# Designing a nanobody against a DUF1905 domain protein

The target was a DUF1905 domain-containing protein from Cellulomonas.

Target sequence: MRYSTTILATGGTTTGIPVPEEVLTALGAGGRPKVVVTIGTFVYRTSVGHRGGLALLPLSAERRAASGLAAGDDIEVELELDGPI

Starting nanobody, numbered sequentially along the chain: QVQLVESGGGLVQAGGSLRLSCAASGFTYSPSAMYWYRQAPGKEREWVAAIILGIGYTRYADSVKGRFTISRDNAKNTVYLQMNSLKPEDTAVYYCNVLAREGRDYYGDYWGQGTQVTVSA

Predicted structure:
């Protein structure tokens, strides 16, 4: 699944990447799927969380430092379910 | 200094409408999302609506879907909550909420002082 969005602040030192409801539905794995997240050349694994009525992919300060991403950045995201290799 | 100012609350009869506004100012970095919450006396604060400002994506609590609409002014850091078909159960103090960048890796959680909405039977 590919979609465009904006990285959001989630409080303190944390950020999140929104997952629109239609994207969650298309993944078909419930409200807390484990996923592989791709943004350009940066790739990581996480579970979908929730805040303020939004489904969000956690994006830690460490991952922001490694990728150069920040809250307010407009990005294109590719999501895949995280399964056995 | 970051400030959030809600307005537009008041007393309205059931079935009526109100439009709330939340004006945000003082940000070093423009917020990327804005939220509405409400709190009735003696109850926990509950989420009502969210908007992602850059892409216009909106979400609503089930209890208000189809009746409330969150929107923004493209030229300002102001969001609105249009509340239609109001019910006595909507009576609450309505708060806007913003998370905004304060420093390199810190994001402040900001709340307005709230605006009272009272819906009479």
């Amino acid at each position: 699944m590919r979609y465009s969005t904006t990285i959001l602040a989630t409080g303190g030192t944390t950020t999140g990447i929104p997952v629109p409801e239609e994207v969650l539905t298309a993944l078909g794995a419930g409200g807390r799927p484990k996923v592989v997240v791709t943004i350009g050349t940066f790739v990581y694994r996480t579970s979908v969380g929730h805040r303020g009525g939004l489904a969000l992919l956690p994006l830690s300060a460490e991952r922001r430092a490694a990728s150069g991403l920040a809250a307010g950045d407009d990005i294109e995201v590719e999501l895949e379910l995280d399964g056995p290799i | 200094q970051v400030q959030l100012v809600e307005s537009g609350g008041g007393l309205v009869q059931a079935g009526g409408s109100l439009r709330l506004s939340c004006a945000a100012s003082g940000f070093t970095y423009s917020p990327s999302a804005m939220y509405w919450y409400r709190q009735a006396p003696g109850k926990e604060r509950e989420w009502v609506a969210a908007i992602i400002l850059g892409i216009g994506y909106t979400r609503y609590a089930d209890s208000v879907k189809g009746r409330f609409t969150i929107s923004r002014d493209n030229a300002k850091n102001t969001v609105y909550l249009q509340m239609n078909s109001l019910k006595p159960e909507d009576t609450a103090v309505y708060y806007c909420n913003v998370l905004a960048r304060e420093g390199r890796d810190y994001y402040g959680d900001y709340w307005g002082q709230g605006t009272q909405v009272t819906v009479s039977a």

All structures and binding effects described here were computed rather than measured.

## Tyr35 to Leu

The binder's Tyr35, in CDR1, rested against the target's Gly52 and Leu54. With leucine there, predicted engagement faded, and the starting sequence remained the parent.

Leu35 only grazed target Leu54, and the binder's Trp47 lost its hydrogen bond to the target's Gly52 backbone. New contacts elsewhere, including binder Asn97 with target Arg51, did not compensate. Leucine was probably too short to replace the ring.

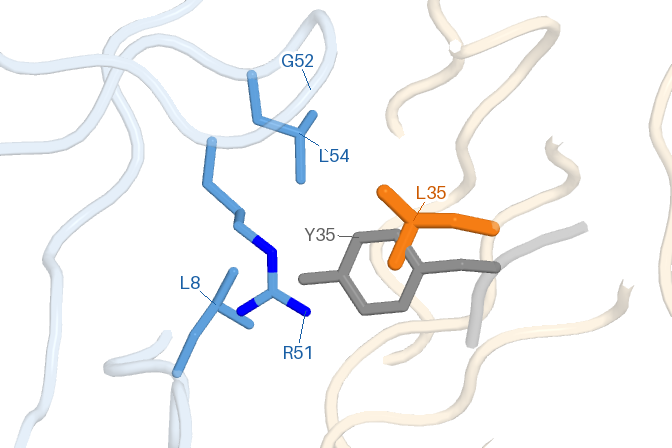
Tyr35 to Leu near target Leu8, Arg51, Gly52 and Leu54, with the old side chain gray, the new one orange and target residues blue. Only one of the repeated predictions is pictured each time, with dashes for its possible hydrogen bonds; the text follows the consensus of the predictions, so the two can differ.

## Ala50 to His and Leu99 to Phe

The binder's Ala50, in CDR2, touched target Leu54, while Leu99, in CDR3, lay against target Ala9, Thr10 and Arg51. Against the parent sequence, this design lost heavily on predicted affinity.

It yielded no reliable complex to inspect. Both substitutions put rings in place of smaller aliphatic groups, so crowding at either site was plausible.

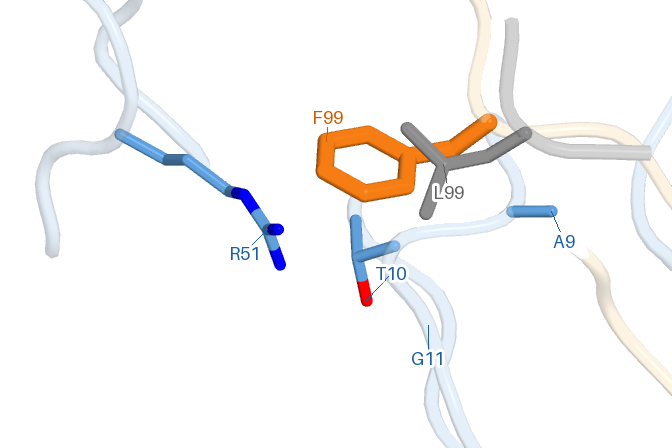
Leu99 to Phe, with target Ala9, Thr10, Gly11 and Arg51.

## Ile52 to Tyr

The binder's Ile52, in CDR2, sat among the target's Leu8, Pro18 and Leu54. The computed consequence of tyrosine here was much worse binding.

The design had no dependable docking position. This hydrophobic patch on the target probably could not accommodate a long ring tipped with a hydroxyl.

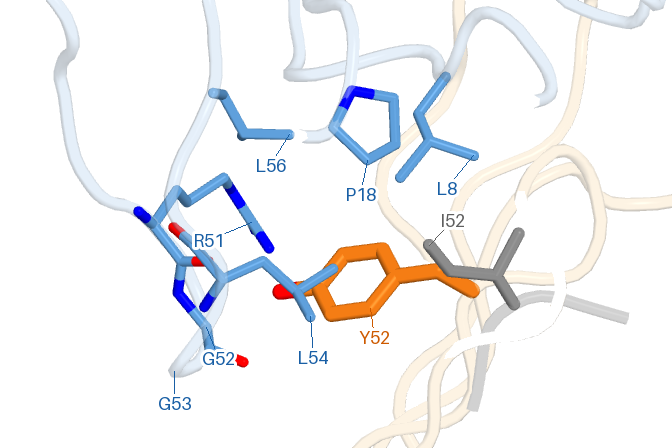
Ile52 to Tyr, overlaid on the earlier design's pose, with target Leu8, Pro18 and Leu54.

## Tyr107 to His

The binder's Tyr107, in CDR3, spread across the target's Ala9, Gly11, Thr13, Thr14, Thr15, Arg64 and Ala71, and made a backbone-to-backbone hydrogen bond with Gly12. The prediction for histidine came out better, and this design became the parent sequence.

His107 kept that bond and the packing on target Ala9 and Gly11, and added hydrogen bonds to the Gly12 and Thr14 backbone. The binder's Arg101 also reached target Ala71. The smaller ring touched less surface, but its nitrogens may have suited the loop's exposed backbone.

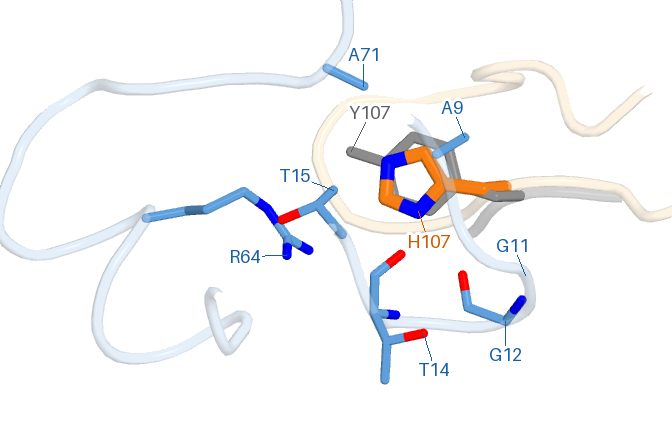
Tyr107 to His, with target Ala9, Gly11, Gly12, Thr14, Thr15, Arg64 and Ala71.

## Ser32 to Ile

The binder's Ser32, in CDR1, only brushed the target's Thr6, Ile7, Leu8 and Gly72. Introducing isoleucine severely impaired predicted binding.

No trustworthy arrangement of the complex emerged. Although serine made little contact, the space beside this target strand may have been too tight for a larger, wholly nonpolar group.

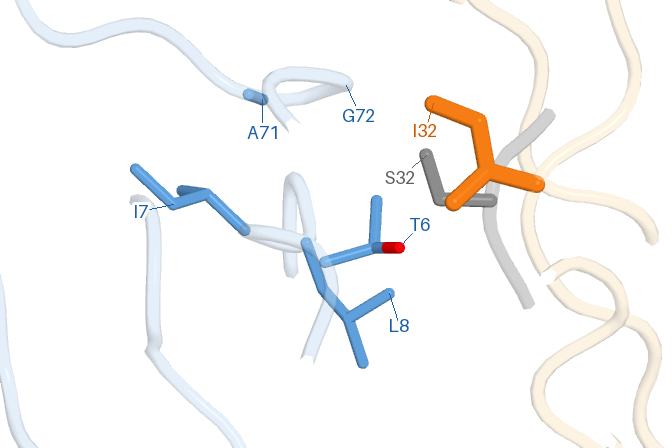
Ser32 to Ile, with target Thr6, Ile7, Leu8 and Gly72.

## Ile52 to Asn and Tyr57 to His

In the binder's CDR2, Ile52 covered target Leu8, Pro18 and Leu54, while Tyr57 leaned on target Pro20 and Leu54 and hydrogen-bonded to the Glu21 backbone. Judged against the parent sequence, the modelled hold was far looser.

The binding geometry was unresolved. Both substitutions reduced hydrophobic cover around target Leu54, and either could have been responsible.

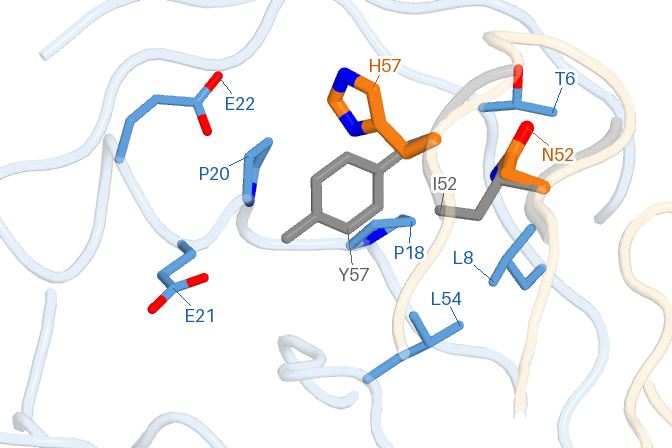
Ile52 to Asn and Tyr57 to His, overlaid on the earlier design's pose, with target Leu8, Pro18, Pro20, Glu21 and Leu54.

## Arg101 to Gln and Asp105 to Asn

In the parent's CDR3, Arg101 contacted target Ala71, and Asp105 lay just within reach of target Gly12, Thr13 and Arg64. This design's engagement was predicted to fade.

Gln101 largely withdrew from target Ala71, and Asn105 stayed as peripheral as the aspartate. Lost packing or the removal of either charge could have mattered.

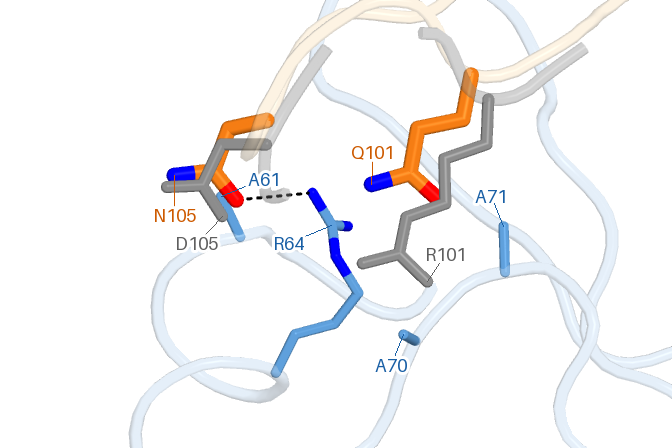
Arg101 to Gln and Asp105 to Asn, with target Ala61, Arg64, Ala70 and Ala71.

## Ile55 to Glu and Asp105 to Glu

The binder's Ile55, in CDR2, skimmed target Thr5 and Thr6, and Asp105 made glancing contact with target Gly12, Thr13 and Arg64. The design lost to the parent sequence by a wide margin in predicted affinity.

It could not be placed reliably on the target. Adding a charge at 55 was the more drastic chemical change, but such light contacts did not explain the loss.

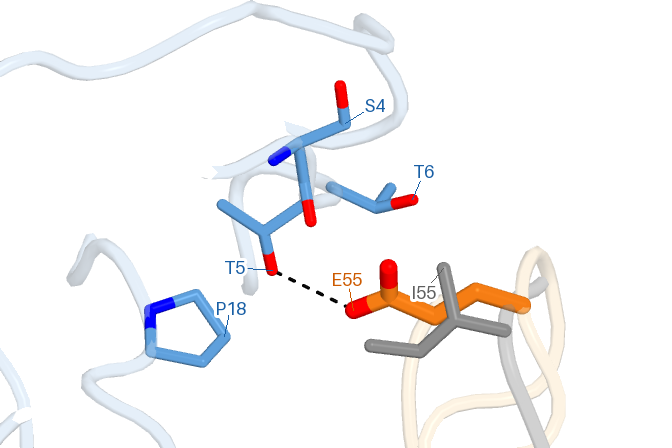
Ile55 to Glu, with target Ser4, Thr5, Thr6 and Pro18.

## Tyr35 to Asp and Gly54 to Phe

The binder's Tyr35 lay over target Gly52 and Leu54, while its own Gly54, in CDR2, scarcely met target Thr6. Together, these substitutions made computed binding much worse.

No convincing complex formed in the prediction. Aspartate removed a ring that leucine had already failed to replace, and phenylalanine may have strained a turn that relied on glycine's flexibility.

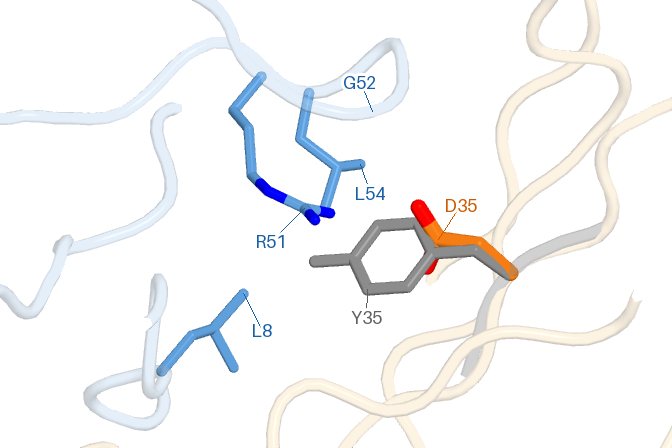
Tyr35 to Asp, overlaid on the earlier design's pose, with target Leu8, Arg51, Gly52 and Leu54.

## Leu99 to Glu and His107 to Phe

The binder's Leu99 touched target Ala9, Thr10 and Arg51. Its His107 met target Ala9 and Gly11 and hydrogen-bonded to the Gly12 and Thr14 backbone. Compared with the parent sequence, the prediction came out worse.

Glu99 formed a salt bridge with target Arg51 but left Ala9. Phe107 spread out much as tyrosine had, keeping the backbone bond to target Gly12 but losing histidine's additional hydrogen bonds. Those losses, or the cost of stripping water from glutamate, may have outweighed the new contacts.

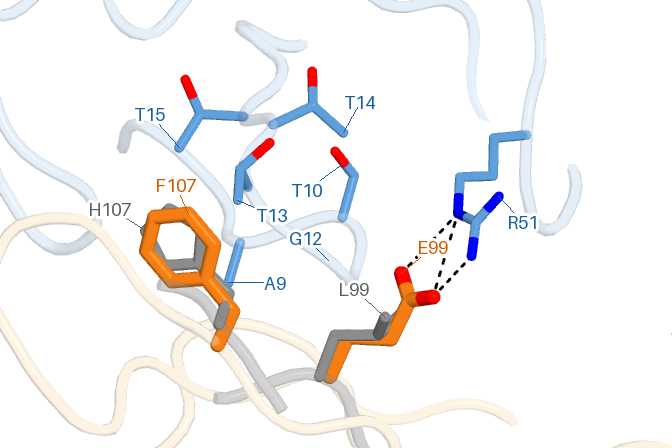
Leu99 to Glu and His107 to Phe, with target Ala9, Thr10, Gly12, Thr14 and Arg51.

## Arg101 to Tyr and Asp109 to Phe

In the binder's CDR3, Arg101 lay against target Ala71, and Asp109 was only loosely in touch with target Arg51. Introducing both aromatic residues sharply impaired predicted binding.

The model left the interface uncertain. Replacing two charges with bulky rings may have reshaped CDR3, though the parent's contacts offered little explanation.

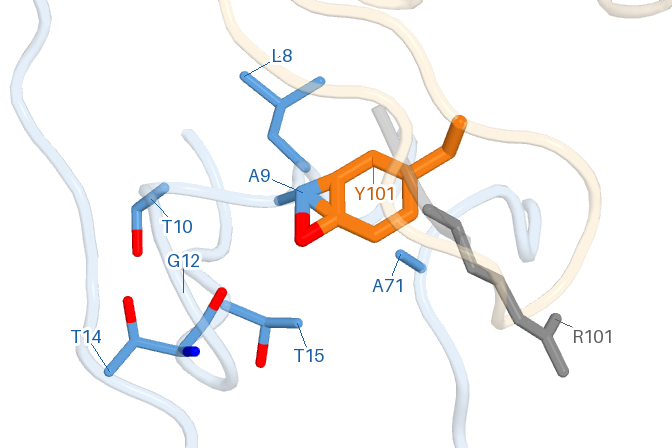
Arg101 to Tyr, with target Leu8, Ala9, Thr10 and Ala71.

## Ser32 to Thr and Leu99 to Ile

The binder's Ser32 hovered beside target Thr6, Ile7, Leu8 and Gly72, and Leu99 contacted target Ala9, Thr10 and Arg51. The modelled hold was firmer than the parent's, so both substitutions were carried forward.

Thr32 settled against target Leu8, and Ile99 kept Ala9 and Thr10 while releasing Arg51. The binder's His107 also gained packing on target Thr14. Threonine perhaps added as much bulk as this site allowed, retaining the hydroxyl that isoleucine lacked, but neither substitution was tested alone.

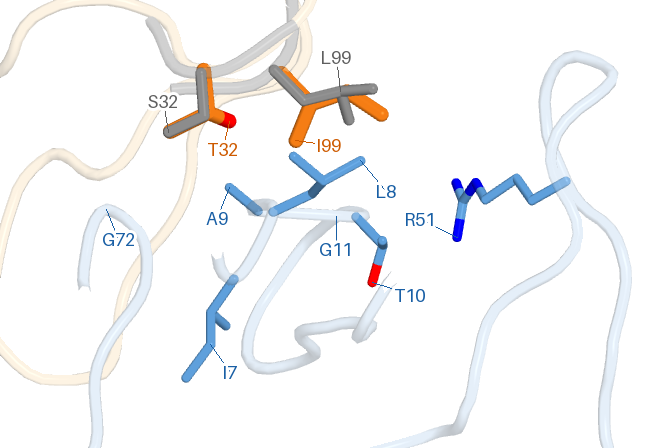
Ser32 to Thr and Leu99 to Ile, with target Ile7, Leu8, Ala9, Thr10 and Arg51.

## Ile52 to Leu and Ile99 to Leu

The binder's Ile52 fitted against target Leu8, Pro18 and Leu54, and Ile99 against target Ala9 and Thr10. With leucine at both positions, predicted engagement fell away steeply.

The design had no credible docked structure. Earlier parents had docked with Leu99, making Leu52 the likelier cause. If so, this site depended on isoleucine's branching as well as its size and hydrophobicity.

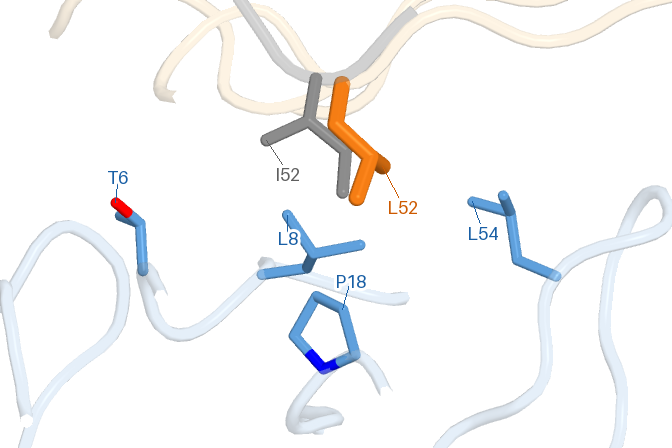
Ile52 to Leu, with target Thr6, Leu8, Pro18 and Leu54.

## Asp105 to Val

In the current parent sequence, Asp105 formed a salt bridge with target Arg64. The valine design roughly tied on predicted affinity, and aspartate was retained.

Val105 packed against target Thr13 and hydrogen-bonded to Arg64 through its own backbone, while the binder's Tyr106 also met Thr13. These contacts apparently made up for the salt bridge, suggesting that the charge was dispensable.

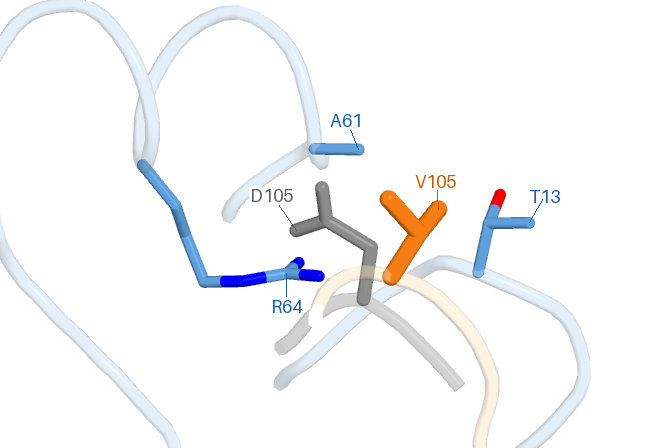
Asp105 to Val, with target Thr13, Ala61 and Arg64.

## Tyr57 to Asn and Asp105 to Thr

The binder's Tyr57 engaged target Pro20, Leu54 and the Glu21 backbone, while Asp105 paired with target Arg64. The computed consequence of these substitutions was far worse binding.

Asn57 made no lasting contact, Thr105 only grazed target Gly12, Thr13 and Arg64, and the binder's His107 lost its packing on target Thr14. Since similarly shaped valine had been tolerated at 105, losing the tyrosine was the likelier cause.

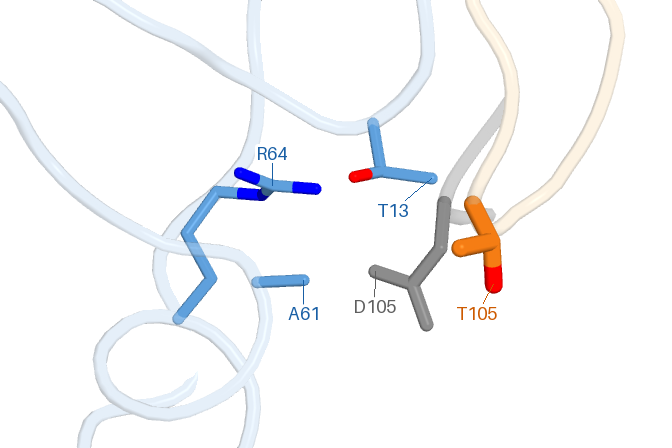
Asp105 to Thr, with target Thr13, Ala61 and Arg64.

## Ile99 to Val and His107 to Met

The binder's Ile99 touched target Ala9 and Thr10. Its His107 lay along target Ala9 and Gly11 through Thr14, hydrogen-bonding to the Gly12 and Thr14 backbone. The prediction came out better than for the parent sequence, and both substitutions were kept.

Val99 preserved isoleucine's contacts. Met107 packed against target Ala9, Gly11, Gly12, Thr15 and Ala71 and kept the Gly12 backbone bond, but not the bond to Thr14. The binder's Thr32 gained a hydrogen bond to the target's Ala9 backbone, and Asp109 a salt bridge with target Arg51. Smaller valine and flexible methionine may have let the loops settle more closely, though their contributions could not be separated.

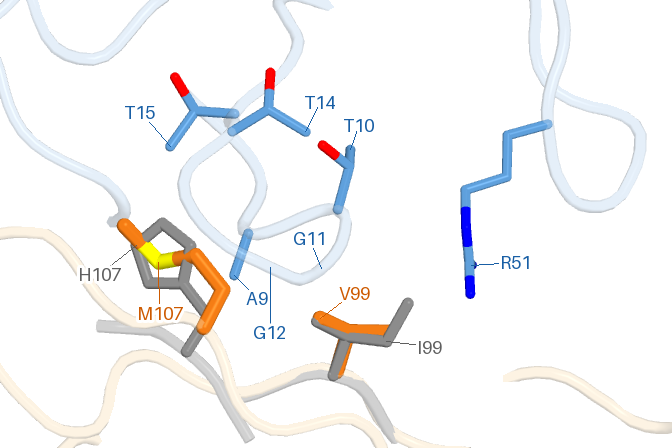
Ile99 to Val and His107 to Met, with target Ala9, Thr10, Gly11, Gly12, Thr15 and Arg51.

## The resulting nanobody

That last design was the best overall, carrying Ser32 to Thr, Leu99 to Val and Tyr107 to Met relative to the start. Its predicted binding was far better than the starting nanobody's, with a confidently modelled interface.

Final sequence: QVQLVESGGGLVQAGGSLRLSCAASGFTYSPTAMYWYRQAPGKEREWVAAIILGIGYTRYADSVKGRFTISRDNAKNTVYLQMNSLKPEDTAVYYCNVVAREGRDYMGDYWGQGTQVTVSA

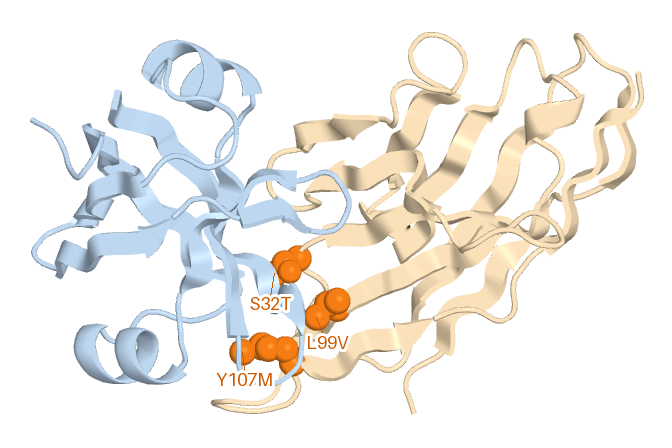
The whole final complex, with the target pale blue, the binder pale orange and side chains that differ from the start as orange spheres.

## What this target wants from a binder

The predictions favored preserving the cover over the target's Leu8, Pro18, Pro20 and Leu54, supplied by the binder's Ala33, Tyr35, Ala50, Ile52 and Tyr57. Every design that altered Tyr35, Ile52 or Tyr57 fared worse, although some carried a second substitution. Alongside them, binder Trp47 and Arg59 hydrogen-bonded to the target's Gly52 and Gly53 backbone, and Arg59 paired with target Glu21, but neither binder residue was varied.

The predicted gains came along the target's stretch from Leu8 to Thr15. They favored a small hydroxyl-bearing residue at binder position 32, a compact branched aliphatic at 99, and histidine or methionine at 107, with its backbone bond to target Gly12 intact. Binder Arg101 and Asp109 appeared worth keeping, whereas 105 accepted either aspartate or valine.

The predictions argued against isoleucine at binder position 32, reshaping 52, shrinking the tyrosines at 35 and 57, and adding bulky rings at the interface. A new salt bridge or a broader contact surface did not by itself mean better predicted binding.